# Fitting a nanobody to a PepSY domain, swap by swap

How does a binder grip a surface where oily side chains, polar strands and acidic residues lie side by side? This site on a PepSY domain-containing protein from Alphaproteobacteria poses that problem. Covering hydrophobic groups is generally favorable, but polar groups stripped of water need new partners.

Target sequence: MTPFDIIARLNAARIHHTITSIRDDALLIDAAVPGERWEIEVFEDGHVEVERYRSDGEIADEAALTDLLARFSDNS

Starting nanobody sequence: QVQLVESGGGPVEAGGSLRLSCAASGRTYGILLMAWFRQAPGKEREFLSVLLWVNGATSIADSVKGRFTMSRDPAKITVYLQMNGLKPEDTAVYYCAAPRVLEYGSYDSEGSYEDWGQGTQVTVSS

In silico complex, binder last:
Amino acid sequence: MTPFDIIARLNAARIHHTITSIRDDALLIDAAVPGERWEIEVFEDGHVEVERYRSDGEIADEAALTDLLARFSDNS
Amino acid sequence: QVQLVESGGGPVEAGGSLRLSCAASGRTYGILLMAWFRQAPGKEREFLSVLLWVNGATSIADSVKGRFTMSRDPAKITVYLQMNGLKPEDTAVYYCAAPRVLEYGSYDSEGSYEDWGQGTQVTVSS
């Protein structure tokens, strides 16, 4: 399935997505549906890698944002 | 910001051929794709073709399919539009463009593009 085919199918399904270049040998398609986010990478040689992220359904408050930011602090 | 410079336009007789070039410079790492548009006097910009930088794959608008093709030279960070069988209705300013991020895969919408060349005039005489 080519990148053009993937775009056409996502649009026919009315799935929001963004496309970026993360490096010279791949493009990244980020697709969002309720409760899930999909990362679709299409590589220079044409192979496709897909990763799905599924929401646990929990809604958190600002303390969760603080926790996220602390996880990436330089605290070693 | 990528800087884009089109060249290769000019007068040409109907039935003739022309090859346009678009050279990219400046911040050129991470180019997602490049596209060709054209604008005839009094009309909106019309999508012609797109090339994905990752592998050079192209898509060509139906209105020019079979006559126009797109290619690249990755070493020169340059794309080309080969135009064959030119008609007076192909008279327009031809632009190349590049997006930074593409929403809904909307490569055929001028609103998706942030970086534009200055344009090169193609004039097809009968």
């Amino acid at each position: 399935m080519t990148p053009f085919d993937i775009i056409a199918r996502l649009n026919a399904a009315r799935i929001h997505h963004t496309i970026t270049s993360i490096r010279d040998d791949a493009l990244l398609i980020d697709a969002a549906v309720p409760g899930e986010r999909w990362e679709i990478e299409v590589f220079e040689d044409g192979h496709v890698e897909v990763e799905r992220y599924r929401s646990d359904g929990e809604i958190a408050d600002e303390a969760a944002l603080t926790d996220l930011l602390a996880r990436f602090s330089d605290n070693s | 910001q990528v800087q884009l410079v089109e060249s290769g336009g000019g007068p040409v007789e109907a039935g003739g051929s022309l090859r346009l070039s678009c050279a990219a410079s400046g911040r050129t790492y991470g180019i997602l794709l490049m596209a060709w548009f054209r604008q005839a006097p009094g009309k909106e910009r019309e999508f012609l073709s797109v090339l994905l930088w990752v592998n050079g794959a192209t898509s060509i608008a139906d209105s020019v399919k079979g006559r126009f093709t797109m290619s690249r030279d990755p070493a020169k960070i340059t794309v080309y539009l080969q135009m064959n069988g030119l008609k007076p209705e192909d008279t327009a300013v031809y632009y190349c463009a590049a997006p930074r991020v593409l929403e809904y895969g909307s490569y055929d919408s001028e609103g998706s593009y942030e970086d534009w060349g200055q344009g090169t005039q193609v004039t097809v005489s009968s």

All structures here, and all verdicts on binding, come from computation rather than measurement. Residues are numbered sequentially along each chain, not by an antibody scheme. Each step is compared with the baseline, the best design so far.

The site includes the target's helical P3, F4, I7 and N11, strand residues H17 to S21, and acidic D24, D25 and E44. The nanobody meets it with its binding loops, CDR1, CDR2 and CDR3.

## Step 1: G to T at position 30, L to K at position 52

With these swaps in CDR1 and CDR2, predicted affinity is far lower. In the baseline, G30 grazes the target's S21, and L52 rests against its P3 and F4. The variant cannot be placed reliably. A charge beside those hydrophobic rings is a plausible cost, but neither swap is tested alone.

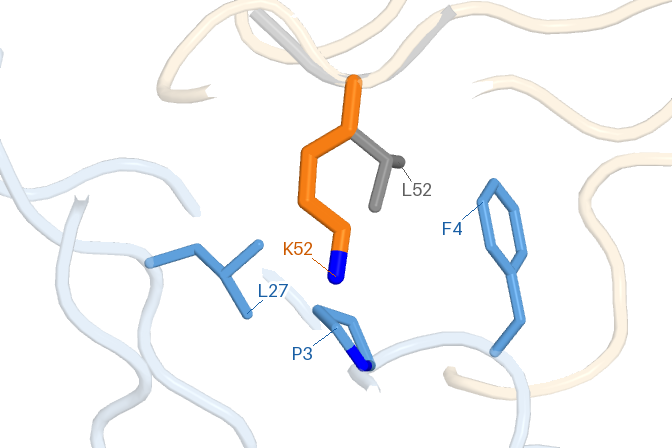
L to K at position 52, overlaid on the earlier pose, with the old side chain gray, the new one orange and target P3, F4 and L27 blue. Dashes in these pictures mark polar contacts in a single prediction; the text counts only contacts that most of the models share.

## Step 2: L to T at position 52, V to Y at 54, L to W at 102, Y to L at 107

Predicted binding is greatly reduced. All four original residues touch the target: L52 at P3 and F4, V54 at D25 to L27 and E44, L102 at I19, and Y107 at F4 and I7. Reshaping them together may spoil the fit, though no dependable pose shows how.

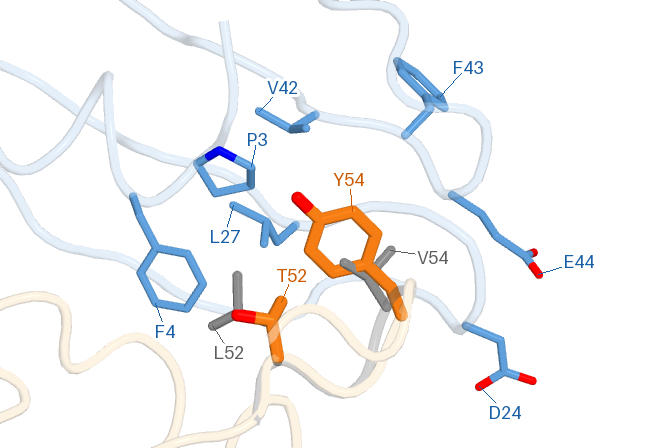
V to Y at position 54 and L to T at 52, overlaid on the earlier pose near target P3, F4, L27 and E44.

## Step 3: G to N at position 30, L to P at position 52

This pair lowers predicted affinity sharply and leaves the binding mode uncertain. Proline restricts the backbone and lacks leucine's reach toward the target's P3 and F4. Losing a flexible glycine near the target's S21 could also contribute.

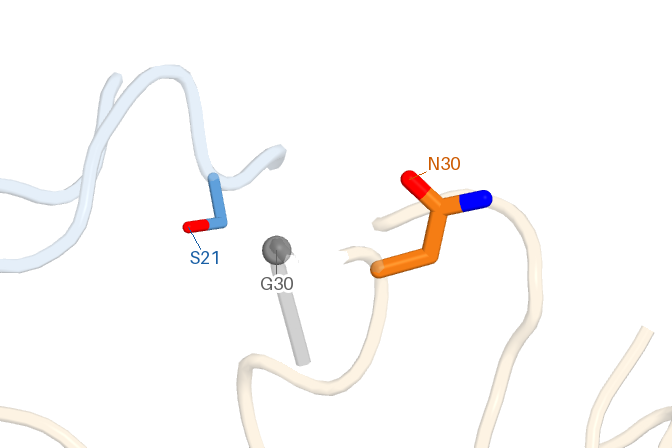
G to N at position 30, overlaid on the earlier pose beside target S21.

## Step 4: Y to D at position 104

On its own, this CDR3 swap greatly reduces predicted binding. The baseline's Y104 lies against the target's H16, while its backbone hydrogen-bonds to target N11 and H17. Removing the ring may weaken that arrangement in this design, but without a trustworthy pose the cause stays open.

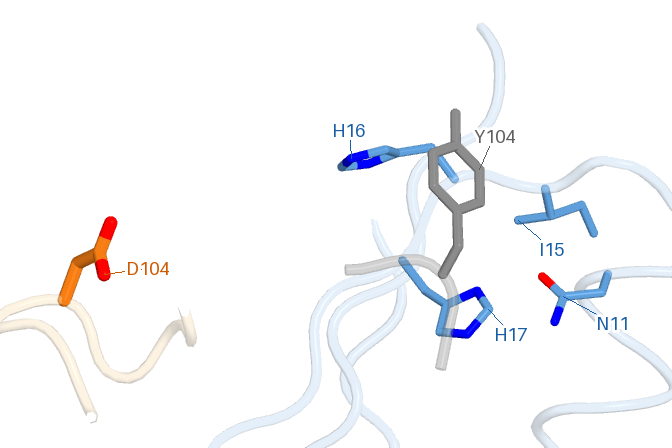
Y to D at position 104, overlaid on the earlier pose near target N11, I15, H16 and H17.

## Step 5: G to A at position 30, L to I at 32, E to F at 103, Y to G at 104

Predicted affinity is lower. Beforehand, the binder's L32 covers target I19, T20, S21 and L27, while its E103 and Y104 lie along target H16 to T18. The new contacts are unresolved. Glycine might loosen CDR3, although any of the swaps could be responsible.

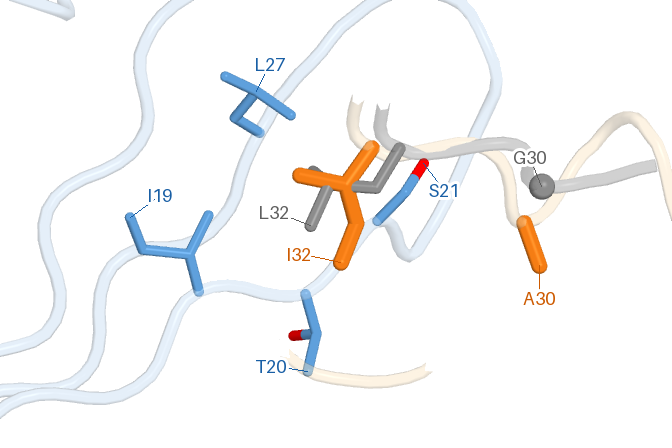
L to I at position 32 and G to A at 30, with target I19, T20, S21 and L27.

## Step 6: V to N at position 54, V to Y at 101, E to T at 103, Y to T at 104

Together these swaps reduce predicted binding, and no clear pose emerges. The binder's V101, E103 and Y104 originally meet the target's T20, T18 and H16, respectively. That whole row changes while position 54 turns polar, so the loss cannot be assigned to one loop.

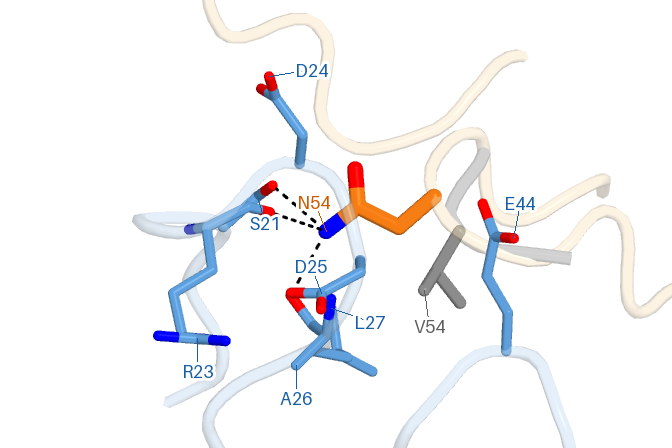
V to N at position 54, with target S21, R23 to L27 and E44.

## Step 7: Y to R at position 29, I to L at 31, V to I at 54, A to R at 57

Predicted binding is essentially unchanged, and the baseline stays. I54 keeps valine's target partners, and L31 skims target S21 as isoleucine does. R29 just reaches target D24, and R57 leans on target T2, while the binder's L102 loses its packing against I19. These small shifts may cancel or simply matter little.

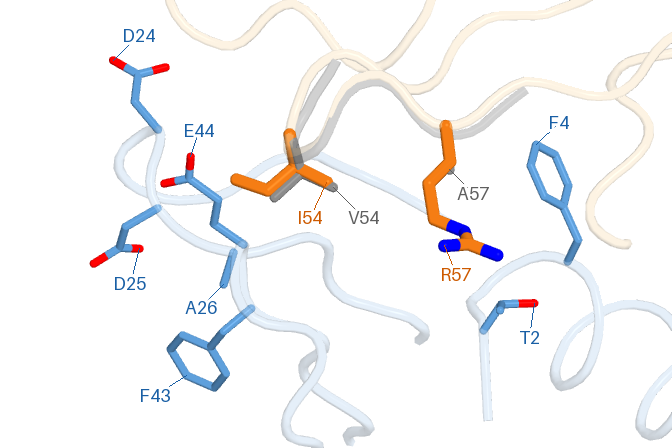
V to I at position 54 and A to R at 57, with target residues including T2, F4, D25 and E44.

## Step 8: V to K at position 54

Lysine here lowers predicted affinity. Valine sits against the target's D25, A26, L27 and E44, and with acids so close, a positive charge might seem attractive. Yet the variant has no reliable pose. A compact hydrophobic group may suit this spot better than a flexible, charged one.

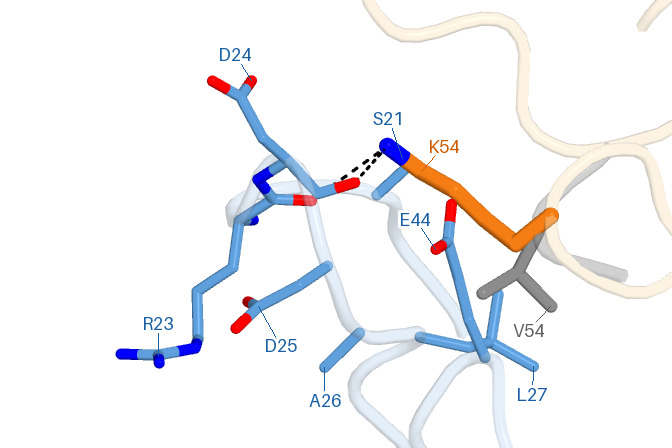
V to K at position 54, with target S21, R23 to L27 and E44.

## Step 9: V to A at position 54, Y to I at position 107

The result is a large drop in predicted affinity. Both side chains shrink, which could strip contact from the target's A26 and L27 in the first case and its F4 and I7 in the second. This is inference from the old contacts, since the variant's placement is uncertain.

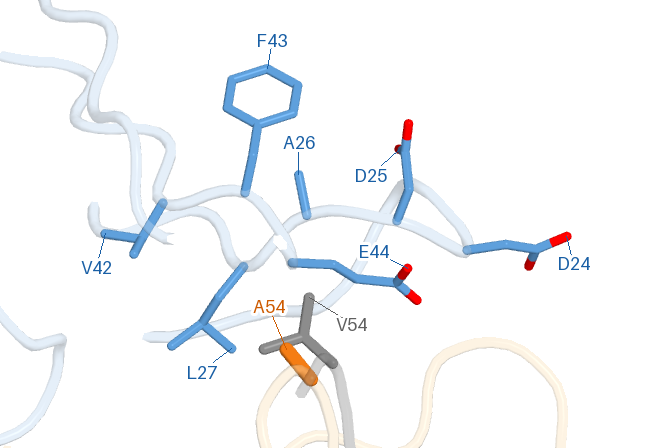
V to A at position 54, with target D24 to L27 and V42 to E44.

## Step 10: L to I at position 32

Predicted binding holds about level, and the swap is not kept. Isoleucine still covers the target's I19 and T20 but gives up leucine's contacts with S21 and L27, suggesting that those are dispensable for this CDR1 residue.

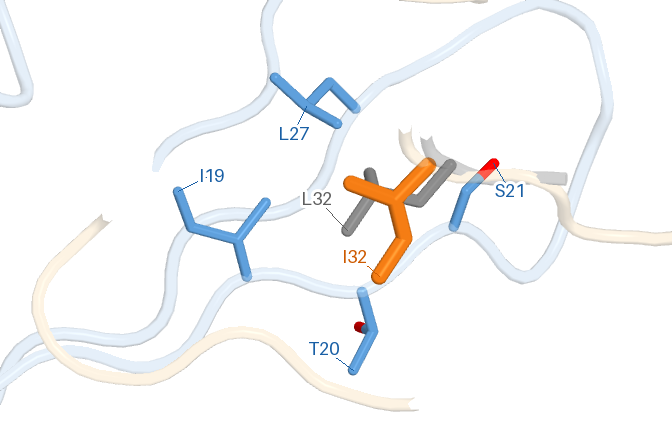
L to I at position 32, with target I19, T20, S21 and L27.

## Step 11: N to I at position 55, P to A at position 99

Predicted binding is improved, and both swaps enter the baseline. Where N55 lies against only the target's E44, I55 also reaches its P3, A26, L27, V42 and F43. The binder's R72 gains a salt bridge to E44, and its V54 shifts from target D25 and E44 to D24.

Broader hydrophobic coverage is an appealing explanation. However, although position 99 makes no steady target contact before or after, removing proline could alter CDR3's shape, so the credit belongs to the pair.

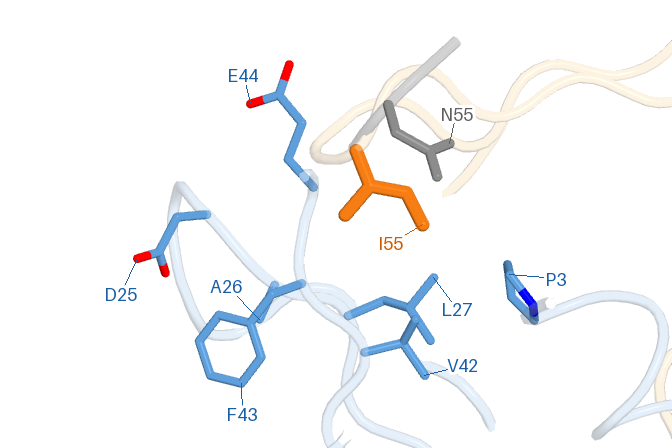
N to I at position 55, with target P3, D25 to L27 and V42 to E44.

## Step 12: R to L at position 100

This swap leaves predicted affinity about the same and is set aside. Either residue only brushes the target's I19 and T20, so the charge seems to contribute little. A new contact between binder V54 and target S21 brings no evident benefit.

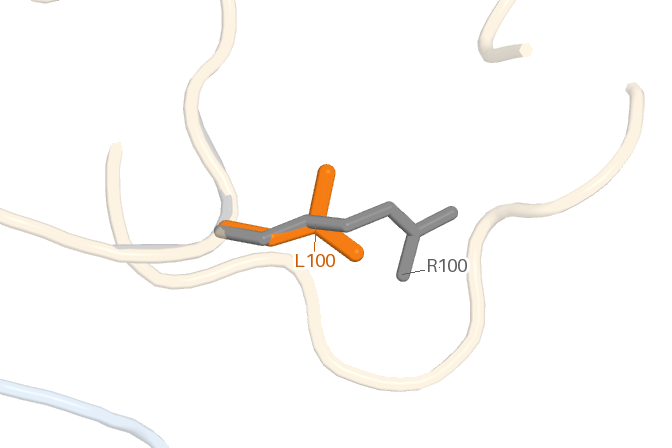
R to L at position 100, with no target residue near enough to draw.

## Step 13: R to Q at position 100, G to Y at position 105

Predicted binding is reduced, with no convincing pose. In the baseline, G105 hydrogen-bonds through its backbone to the target's H17. Because the peripheral position 100 tolerates leucine, suspicion falls on the bulky tyrosine, which may crowd the loop, though glutamine is not cleared.

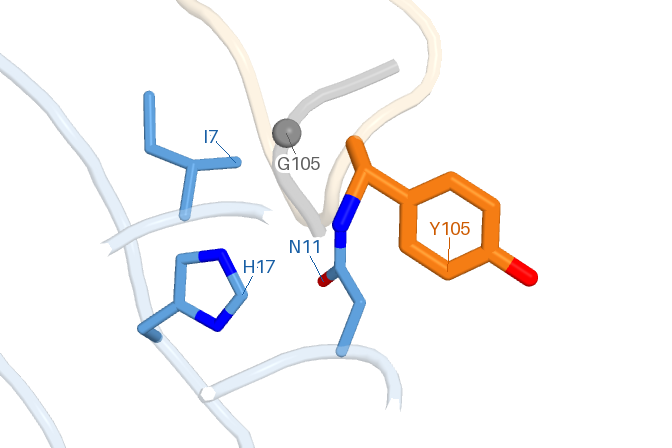
G to Y at position 105, with target I7, N11 and H17.

## Step 14: Y to D at position 104

On the current baseline, this swap gives higher predicted affinity and is carried forward. D104 keeps the backbone hydrogen bonds to the target's N11 and H17 and still lies against H16. It adds hydrogen bonds to H16 and to the backbone of H17, plausibly because a carboxylate is a good acceptor. The binder's E103 also gains a hydrogen bond to target T18, while its I55 loses target F43.

The identical swap fares far worse in step 4, where the background differs only at positions 55 and 99. Perhaps those changes settle the binder enough for precisely aligned polar contacts to form.

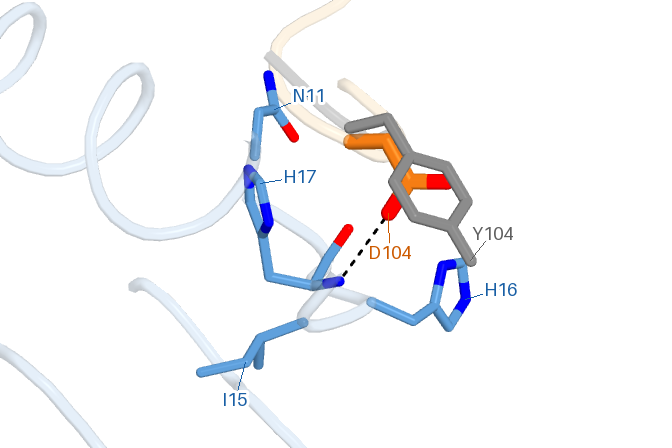
Y to D at position 104, with target N11, I15, H16 and H17.

## Step 15: L to I at position 52, V to I at 54, I to G at 55, S to K at 106

Predicted affinity is higher, and all four swaps join the baseline. I52 retains the target's P3, F4 and L27. I54 keeps target D24, A26 and L27 and adds D25 and E44. G55 gives up isoleucine's packing and scarcely reaches E44, while K106, like serine, has no steady partner.

The binder also loses R72's salt bridge and L32's contact with target S21, so the contacts do not readily explain the gain. Glycine might let CDR2 seat the larger I54, but the swaps' effects are not separated here.

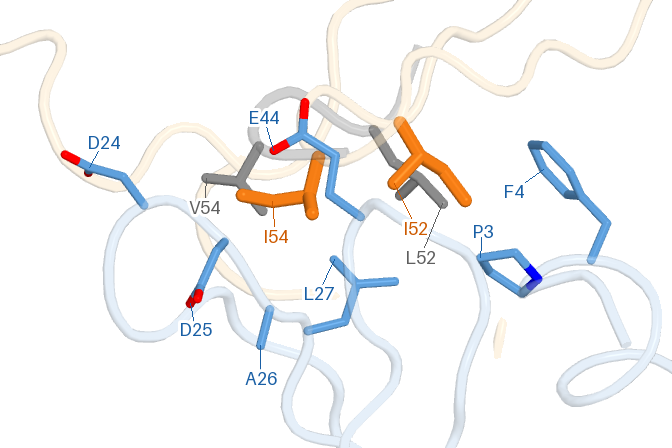
V to I at position 54 and L to I at 52, with target P3, F4, D24 to L27 and E44.

## Step 16: I to K at position 54

Predicted binding is reduced, so isoleucine stays. Lysine hydrogen-bonds to the target's S21 and to the backbone of S21 and R23, and binder L32 regains its S21 contact. K54 still meets target E44 but abandons D24 to L27. The new bonds apparently fail to repay the lost packing, consistent with step 8.

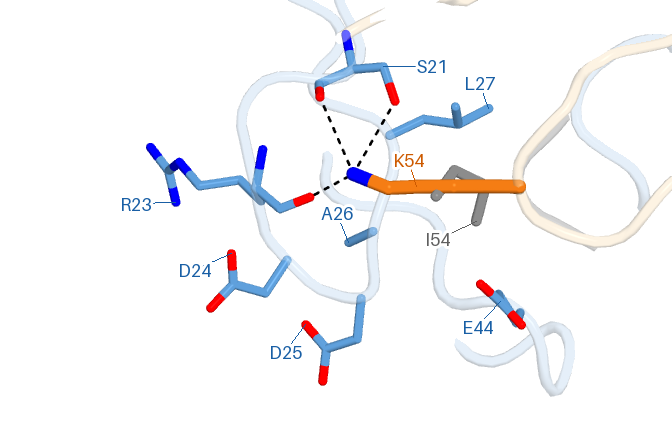
I to K at position 54, with target S21, R23 to L27 and E44.

## Step 17: I to L at position 31

There is no appreciable change in predicted affinity, and the baseline stands. Both isomers merely graze the target's S21, so moving the side chain's branch probably has little to act on.

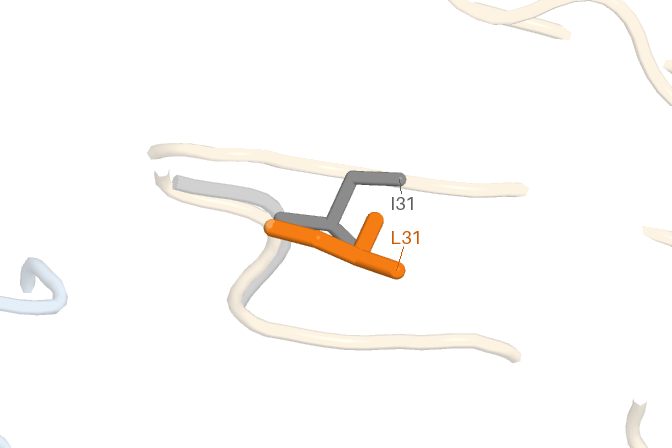
I to L at position 31, with no target residue within drawing range.

## Step 18: I to V at position 54

Restoring valine leaves predicted binding about the same, and I54 remains. Valine loses the target's D24 but keeps D25, A26, L27 and E44, while binder L32 recovers target S21. Isoleucine's extra carbon is therefore unlikely to explain step 15 alone.

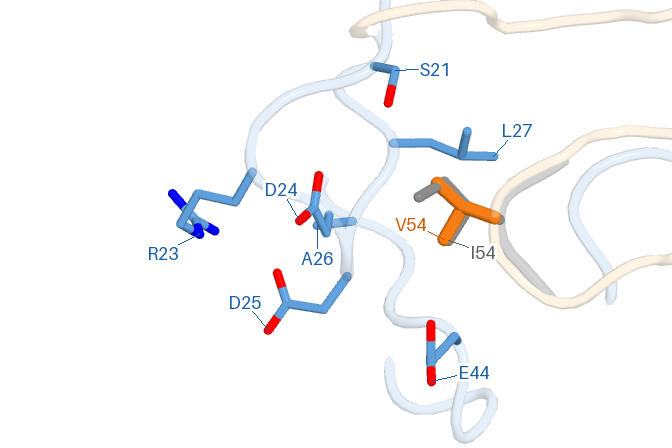
I to V at position 54, with target S21, R23 to L27 and E44.

## Step 19: E to D at position 114

Predicted affinity is effectively unchanged, and the swap is dropped. This CDR3 residue shortens while keeping its charge, and neither version makes lasting contact with the target.

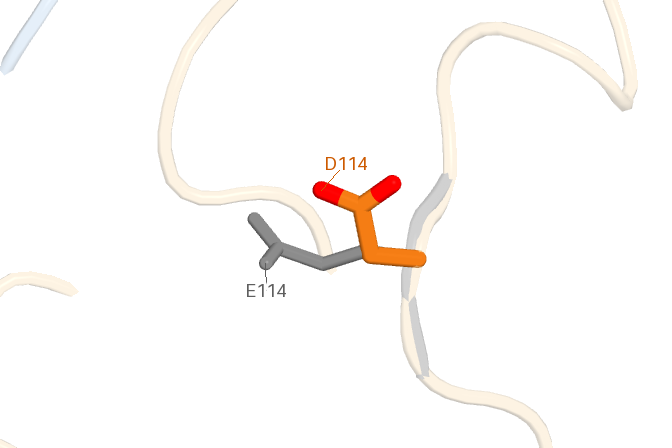
E to D at position 114, with no target residue close enough to show.

## The resulting design

The best design comes from step 15. It differs from the start by L to I at position 52, V to I at 54, N to G at 55, P to A at 99, Y to D at 104 and S to K at 106. Its predicted affinity is far higher than the starting nanobody's, with moderate confidence in the modelled interface.

Final sequence: QVQLVESGGGPVEAGGSLRLSCAASGRTYGILLMAWFRQAPGKEREFLSVLIWIGGATSIADSVKGRFTMSRDPAKITVYLQMNGLKPEDTAVYYCAAARVLEDGKYDSEGSYEDWGQGTQVTVSS

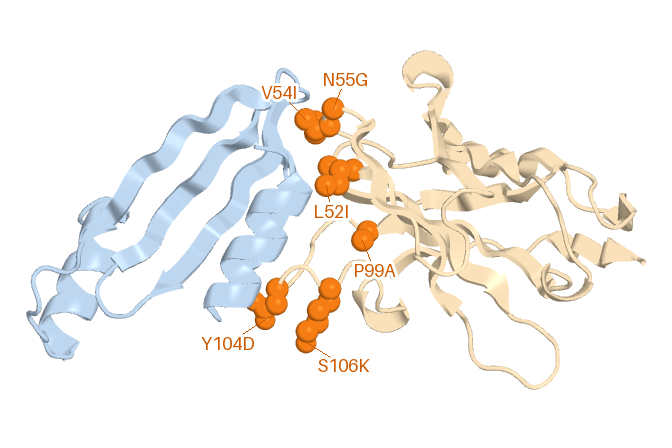
The final complex, with the target pale blue, the binder pale orange and side chains that differ from the start as orange spheres.

## What this target wants from a binder

The predictions favor a largely hydrophobic cover for the target's P3, F4 and L27. The binder's I52 touches all three, while its V50, A57, S59 and Y107 surround F4. Leucine or isoleucine suits position 52, and valine or isoleucine suits 54. Lysine at 54 is disfavored despite the nearby acids. Designs with lysine, threonine or proline at 52, or without Y107, fare poorly, though always alongside other swaps.

Along the target's strand, the predictions favor backbone hydrogen bonds from binder L102, D104 and G105 to target I19 and H17, flanked by aliphatic side chains at 32 and 101. Glycine is the safer choice at 105. Aspartate at 104 adds hydrogen bonds, but it helps only after positions 55 and 99 have changed, so it should be judged in context. The swaps tried alone at the peripheral positions 31, 100 and 114 offer no predicted gain.